The starting design was a 119-residue nanobody modelled against the strands of the U6 snRNA-associated Sm-like protein LSm3, from Protostomia.

Target sequence: MADDQEQQAPVQNVEEPLDLIRLSLDERIYVKMRNERELRGRLNAYDQHLNMILGDVEETVTTVEIDEETFEEIYKTTKRNIPMLFVRGDGVILVSPPMRTGT

Starting design: QLQLVESGGGLVQPGGSLRLSCEASGSTLIIVLMAWYRQAPGKQRELVAWILLDGSTKYADSVKGRFTISRDNAKNTVYLQMNSLRPEDTAIYYCAAQLDDPYDYFLHWGKGTPVTVSS

Computed backbone of the complex, before any changes:
């Protein structure tokens, strides 16, 4: 059942994946990086390649160790606070704005 | 220890020009980002421009068309050519840089250079 739906003009203001990032300027955002690194910080600046500068950053790095006796995975987290941080866009997996809860 | 030293600030009349320089020293690591920030009295520090190692740039909207950032990688120096200056460009201008270091990837800051634009 093919539907030849007309390609109606898209909304002109929703043209790039960066529209969600533009709306997050000066807001705290979540950034998932490669290598099990997560960042939460205020979006100070960005470009079209997802290069970003974040402020007041909380960095969480998760590592996994194997208990030699039980063979269970042991998850360890390390947290750092970073006043200002440049993030290379090529290391970004996901960017998410914070969820707003009530007024 | 990375050190950033700005120069070229001063007093200038509206419509004038200044060229800021910032030299980075004290590290053998590649600098992946060099940037200019500014802070006017009573305001938060804001990005003016950045330039990446591959030459790509970003400008604040308020300075587009008037300011040009450039870098000389051989000298580890970043420049900010500021043309058509306005009183609202009055601020302390700070150089910032980030090293290509997996264990130290936060911004380093210079001490700042004051720029005053007034009649």
């Amino acid at each position: 059942m093919a539907d030849d739906q007309e390609q109606q003009a898209p909304v002109q203001n929703v043209e790039e994946p960066l529209d969600l990032i533009r709306l997050s300027l000066d807001e705290r955002i979540y950034v998932k990086m490669r290598n099990e690194r997560e960042l939460r910080g205020r979006l100070n600046a960005y470009d079209q390649h997802l290069n970003m500068i974040l402020g007041d950053v909380e960095e969480t790095v998760t590592t996994v160790e194997i208990d030699e006796e039980t063979f269970e995975e042991i998850y360890k987290t390390t947290k750092r606070n970073i006043p200002m941080l440049f993030v290379r866009g090529d290391g970004v997996i996901l960017v998410s704005p914070p969820m707003r809860t009530g007024t | 220890q990375l050190q950033l030293v700005e120069s070229g600030g001063g007093l200038v009349q509206p419509g004038g020009s200044l060229r800021l320089s910032c030299e980075a020293s004290g590290s053998t690591l590649i600098i992946v980002l060099m940037a200019w920030y500014r802070q006017a009295p009573g305001k938060q520090r804001e990005l003016v421009a950045w330039i990446l190692l591959d030459g790509s740039t970003k400008y604040a909207d308020s300075v587009k068309g008037r300011f040009t950032i450039s870098r000389d990688n051989a000298k580890n120096t970043v420049y900010l050519q500021m043309n058509s200056l306005r009183p609202e460009d009055t601020a302390i201008y700070y150089c910032a840089a980030q090293l290509d270091d997996p264990y130290d990837y936060f911004l380093h800051w210079g001490k700042g250079t004051p720029v005053t634009v007034s009649s």

The binder's CDR2 laid W50 across target A45, Y46, D47, N51 and I53, while binder L33, L52 and Q98 gathered around target F86. CDR3 paired its backbone with target M84, beside the binder's framework residues Y37 and W109. Numbering is sequential along each chain.

All structures and binding effects here were computed, and none was measured. Each step made changes to the reference, the strongest predicted binder up to that point.

Step 1 combined L52M in CDR2 with Q98Y in CDR3. Both original residues touched target F86, and Q98 also hydrogen-bonded to its backbone. By prediction, this was probably a worse binder. The variant could not be placed reliably; tyrosine may have been too bulky to keep the glutamine's bond, though neither change was isolated.

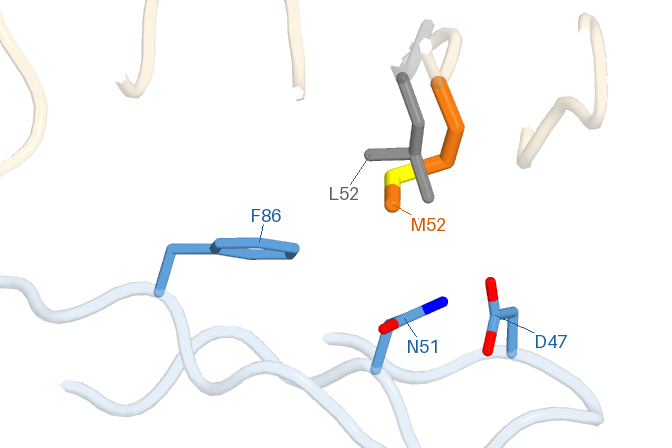
L52M near target D47, N51 and F86, with the old side chain gray, the new one orange and target residues blue. Throughout, dashed lines are the polar contacts of just the one model drawn; only those that persist from model to model count as bonds in the text.

Step 2 made V32E and L33N in CDR1, with W50Y. V32 had grazed target R88, L33 had rested against F86, and W50 had covered the patch around Y46. Checked in silico, the set looked like a large downgrade. No dependable pose emerged, perhaps because more polar residues and a smaller ring offered less hydrophobic surface to bury.

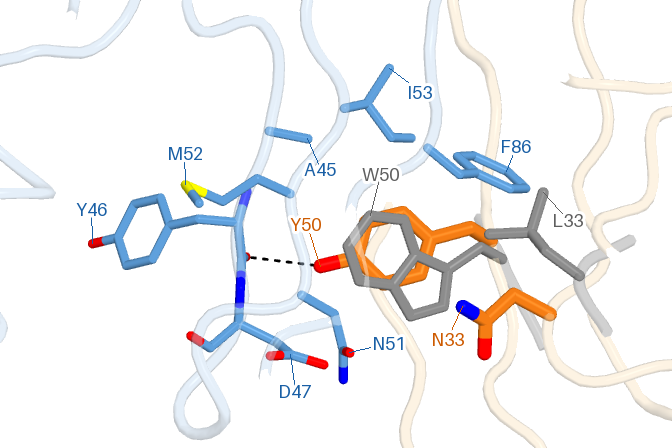
W50Y and L33N with target Y46, D47, I53 and F86.

Step 3 brought L52P, Y103G and L107W. L52 had touched target F86, Y103 had brushed R80, and L107 had lain against I53 and M84, bonding to the M84 backbone. With these changes, the binder was predicted to bind less tightly. W107 kept those partners, P52 added target N51, and the G103 backbone bonded to R80. Binder V32, D54 and S56 gained contacts too, but binder Y37 lost its bond to target N44 and its contact with I53. That framework loss may have outweighed the gains.

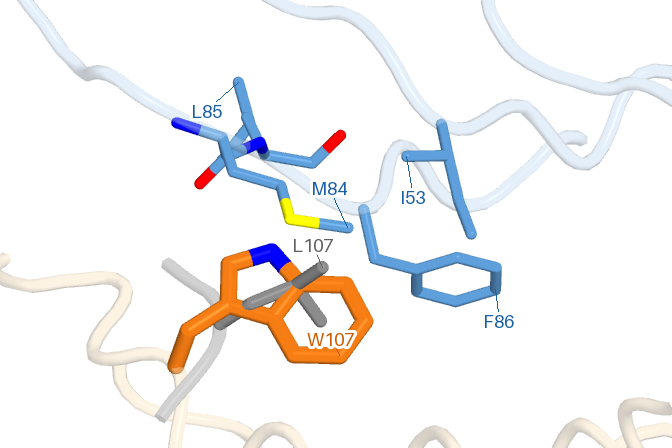
L107W beside target I53, M84, L85 and F86.

Step 4 paired W50S, over the target's Y46 patch, with Y103W, at a CDR3 position that only skimmed target R80. In sum, the prediction was a major setback. The new contacts were uncertain, but serine cannot cover what an indole ring covers, and a tryptophan at the interface's edge presumably could not compensate.

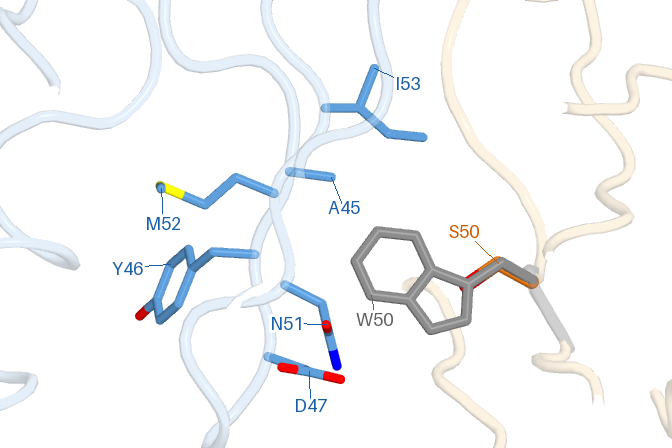
W50S overlaid on the reference pose, near target A45, Y46, D47 and I53.

Step 5 introduced W50Y, L52F and L107I, whose original side chains met the target around Y46, F86 and M84, respectively. Predicted binding suffered badly, and the binder's placement became unreliable. Each change kept an aromatic or hydrophobic side chain, which suggested that shape mattered at one or more of these sites.

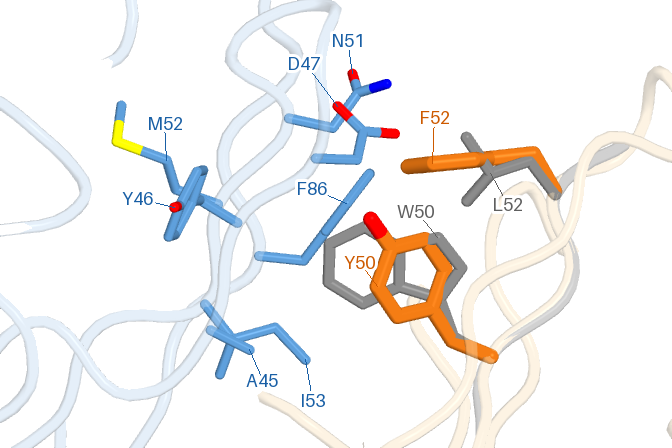
W50Y and L52F overlaid on the reference pose, with target Y46, N51, I53 and F86.

Step 6 made K58Y in CDR2, with Y105I and L107Y in CDR3. K58 had touched target A45 and bonded to the Y46 backbone, Y105 had hydrogen-bonded to R37 and E59, and L107 had paired with M84. The computed result was probably a much worse binder. With no trustworthy pose and separate regions altered together, the cause could not be assigned.

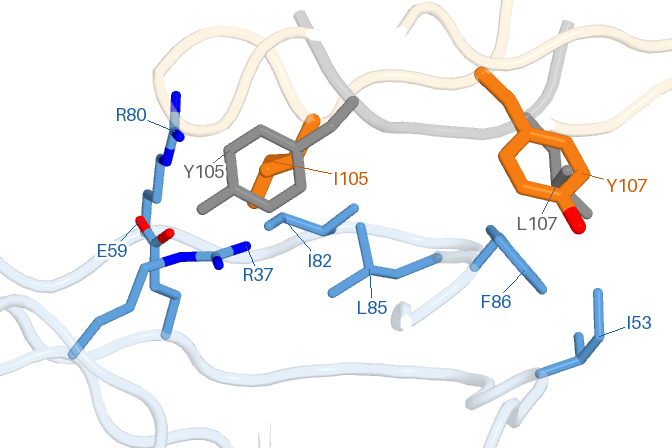
Y105I and L107Y among target R37, I53, E59 and L85.

Step 7 combined L33W, next to target F86, with W50G, over the Y46 patch. In silico, this looked like a severe downgrade, and no settled arrangement was found. Glycine left no side chain to cover the patch, while the new tryptophan may have crowded F86.

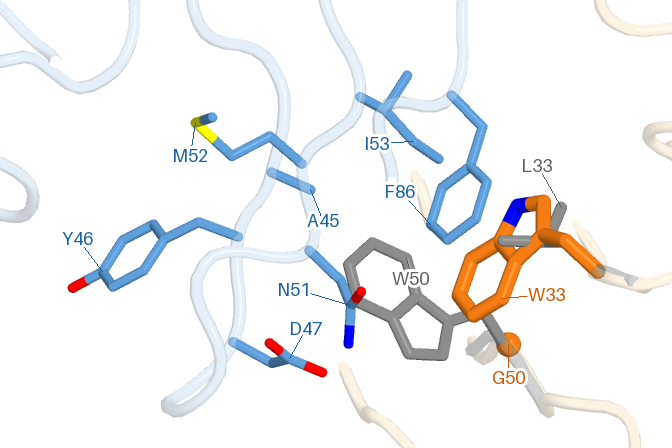
W50G and L33W overlaid on the reference pose, near target Y46, I53 and F86.

Step 8 brought L33M, Q98L and F106M. L33 and Q98 had flanked target F86, and F106 had leaned on target I82. With these changes, the modelled binder appeared to bind far less tightly. Its contacts could not be read reliably. One possible contributor was Q98L, since leucine's side chain cannot hydrogen-bond to the target backbone.

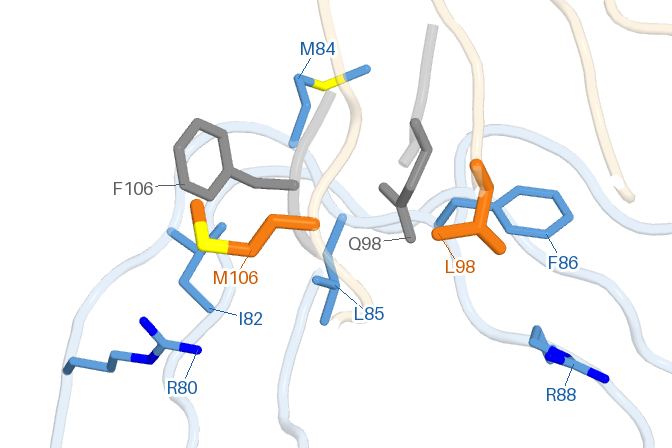
Q98L and F106M alongside target I82, M84, L85 and F86.

Step 9 made Y105L alone, replacing a tyrosine that bonded to target R37 and E59 and lay against R37 and L85. The predicted outcome was a large setback, with no well-defined pose. In this version of CDR3, the ring, its hydrogen bonds or both apparently helped seat the loop.

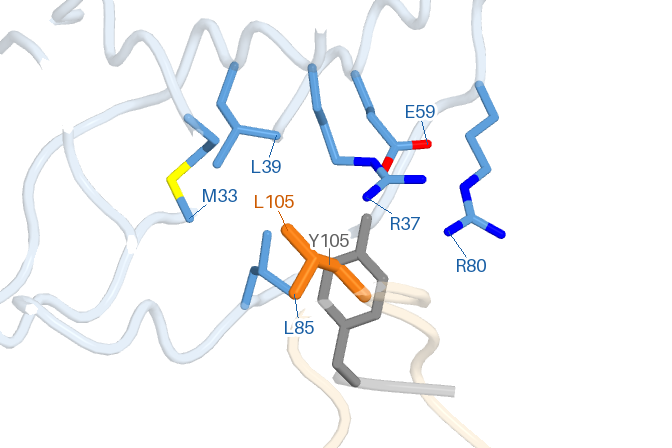
Y105L near target M33, R37, E59 and L85.

Step 10, still made on the starting design, paired V32P with F106A. V32 had only grazed target R88, and F106 had rested on I82. Predicted binding improved, and the variant became the reference. P32 made no lasting contact, and A106 only brushed target I82, M84 and L85, but binder Y105 now reached I82 and binder Y37 settled against N44. Removing the phenyl ring may have made room for Y105, or proline may have stiffened CDR1; the two effects were not separated.

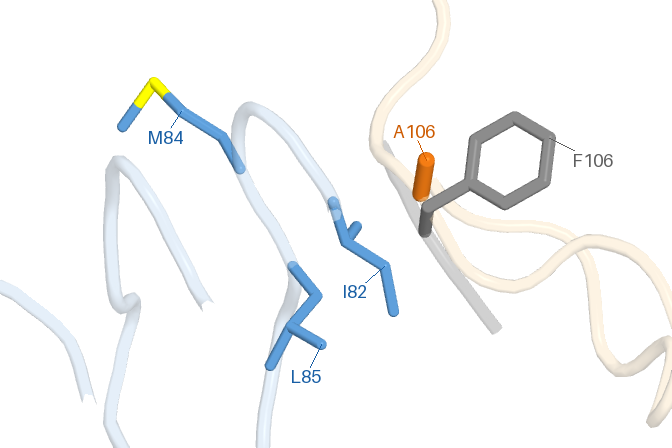
F106A beside target I82, M84 and L85.

Step 11 applied L33I, L52S and Q98A to the new reference, altering three residues that touched target F86. By prediction, this was probably a far worse binder. The pose was uncertain, but shortening two side chains and reshaping another plausibly opened the cradle around the F86 ring.

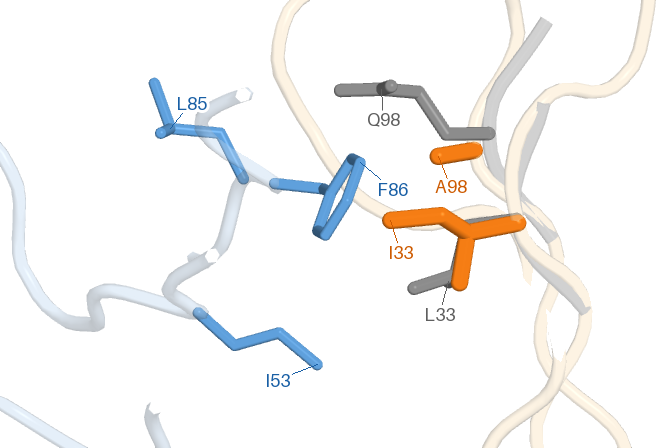
L33I and Q98A overlaid on the reference pose, with target I53, L85 and F86.

Step 12 made W50M and L107M. W50 had covered target A45 to D47 and N51 to I53, while L107 had met M84 and L85. Checked in silico, the pair looked like a steep downgrade and gave no reliable placement. Methionine is hydrophobic, but its flexible chain was probably a poor substitute for a broad ring, a branched leucine or both.

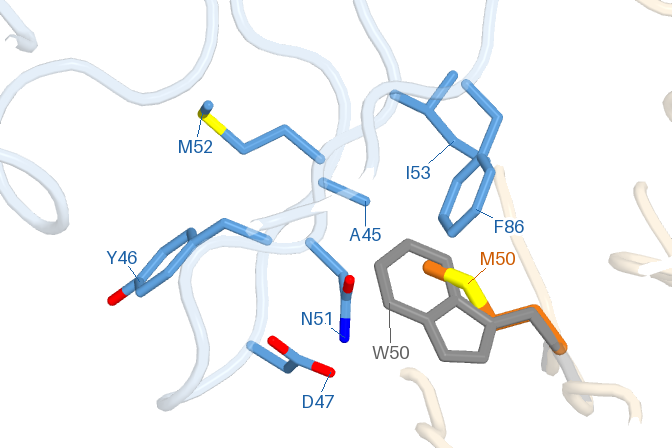
W50M overlaid on the reference pose, near target Y46, D47, N51 and I53.

Step 13 combined L52F, against target F86, with L107V, against M84 and L85. With both, the binder was expected to bind much less tightly, and its position was unresolved. Phenylalanine may have been too large for the first site, or valine too short for the second.

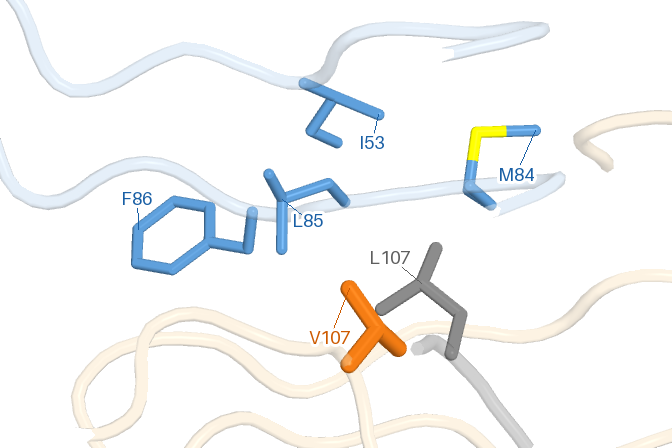
L107V next to target I53, M84, L85 and F86.

Step 14 made only L52Y, at the leucine touching target F86. The prediction amounted to a major setback. Although no dependable contacts emerged, this single change suggested that an aromatic ring did not fit there, consistent with both L52F variants.

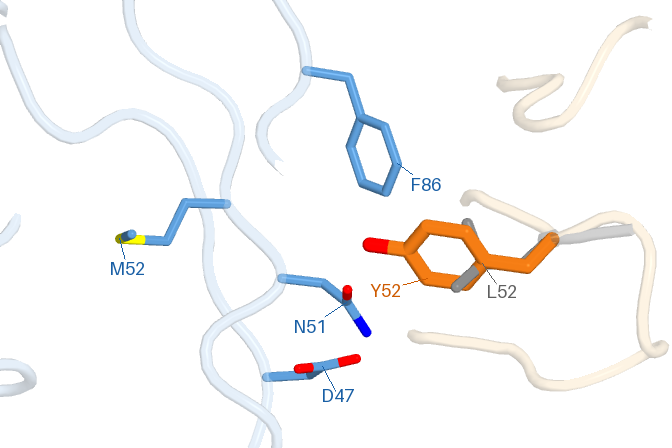
L52Y overlaid on the reference pose, among target D47, N51, M52 and F86.

Step 15 made Y105W, where tyrosine had bonded to target R37 and E59 and touched E59, I82 and L85. Computed binding improved, and this variant became the reference. W105 kept a hydrogen bond to E59 and lay against target R37, L39 and L85, although binder Y37 eased away from N44. The indole likely suited this mixed surface by offering a wider nonpolar face along with a hydrogen-bond donor.

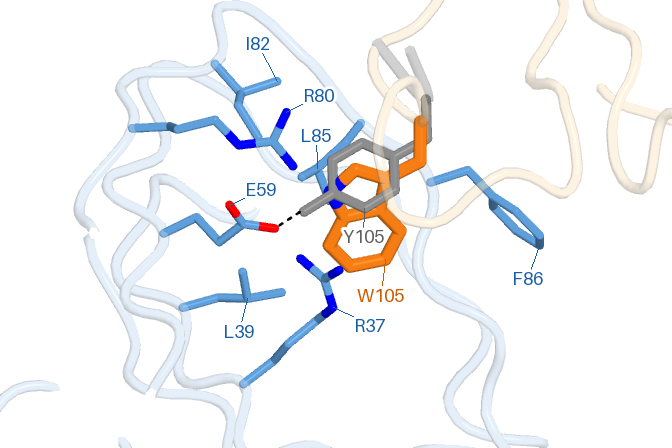
Y105W with target R37, L39, E59 and L85.

Step 16 brought Y103D, W105L and A106S. The Y103 backbone had bonded to target R80, W105 had met R37, L39, E59 and L85, and A106 had skimmed I82, M84 and L85. By prediction, this was probably a better binder, and it became the reference. D103 kept the backbone bond and S106 remained marginal. L105 lost the E59 bond but nestled against target M33, R37 and L85 and paired its backbone with F86, while binder L107 regained I53. Since leucine had fared badly in step 9, its fit probably depended on its surroundings, perhaps the smaller residue at 106. Aspartate may also have suited the positive R80, but no change could be credited alone.

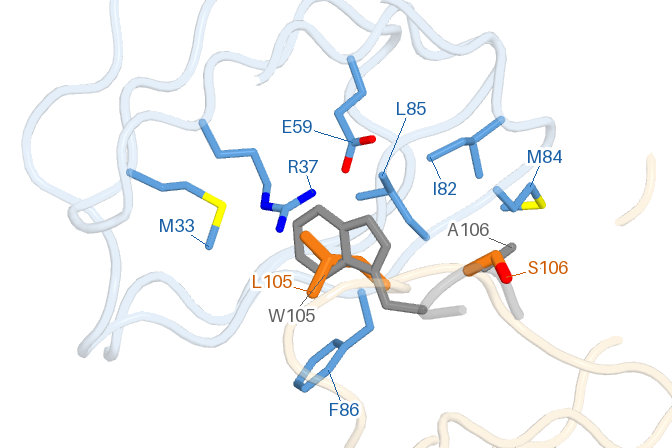
W105L and A106S near target M33, R37, L85 and F86.

The step 16 variant was the best overall, with far better predicted binding than the start and a confidently modelled interface. Relative to the start, it carried V32P, Y103D, Y105L and F106S.

Final design: QLQLVESGGGLVQPGGSLRLSCEASGSTLIIPLMAWYRQAPGKQRELVAWILLDGSTKYADSVKGRFTISRDNAKNTVYLQMNSLRPEDTAIYYCAAQLDDPDDLSLHWGKGTPVTVSS

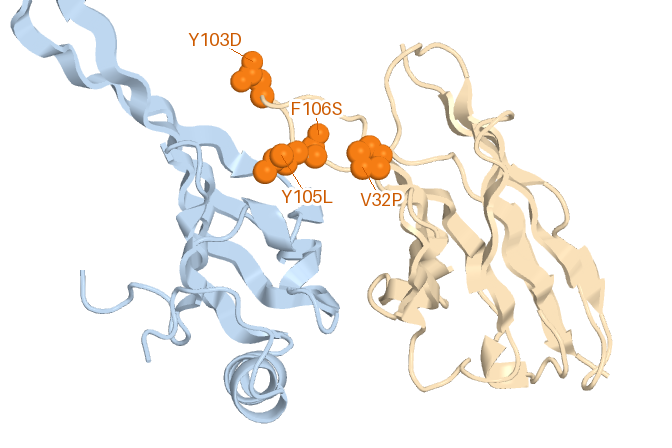
The whole final complex, with the target pale blue, the binder pale orange and side chains that differ from the start as orange spheres.

For this target, the predictions favored a broad tryptophan at binder position 50 over the Y46 patch, with K58 beside it, and leucines at 33 and 52 around target F86, with Q98 bonding to its backbone. They also favored L107 paired with target M84, supported by binder Y37 and W109. Evidence for most of these positions came from combined changes, and for Y37 and W109 from contacts alone. The higher-ranked designs had proline at 32 together with a small residue at 106. Position 105 needed to cover target R37 and L85, either with a hydrogen-bonding aromatic or, in the remodelled loop, with leucine. The predictions argued against smaller residues at 50, aromatics at 52, replacing Q98 or L107, and putting leucine at 105 in an otherwise unchanged binder.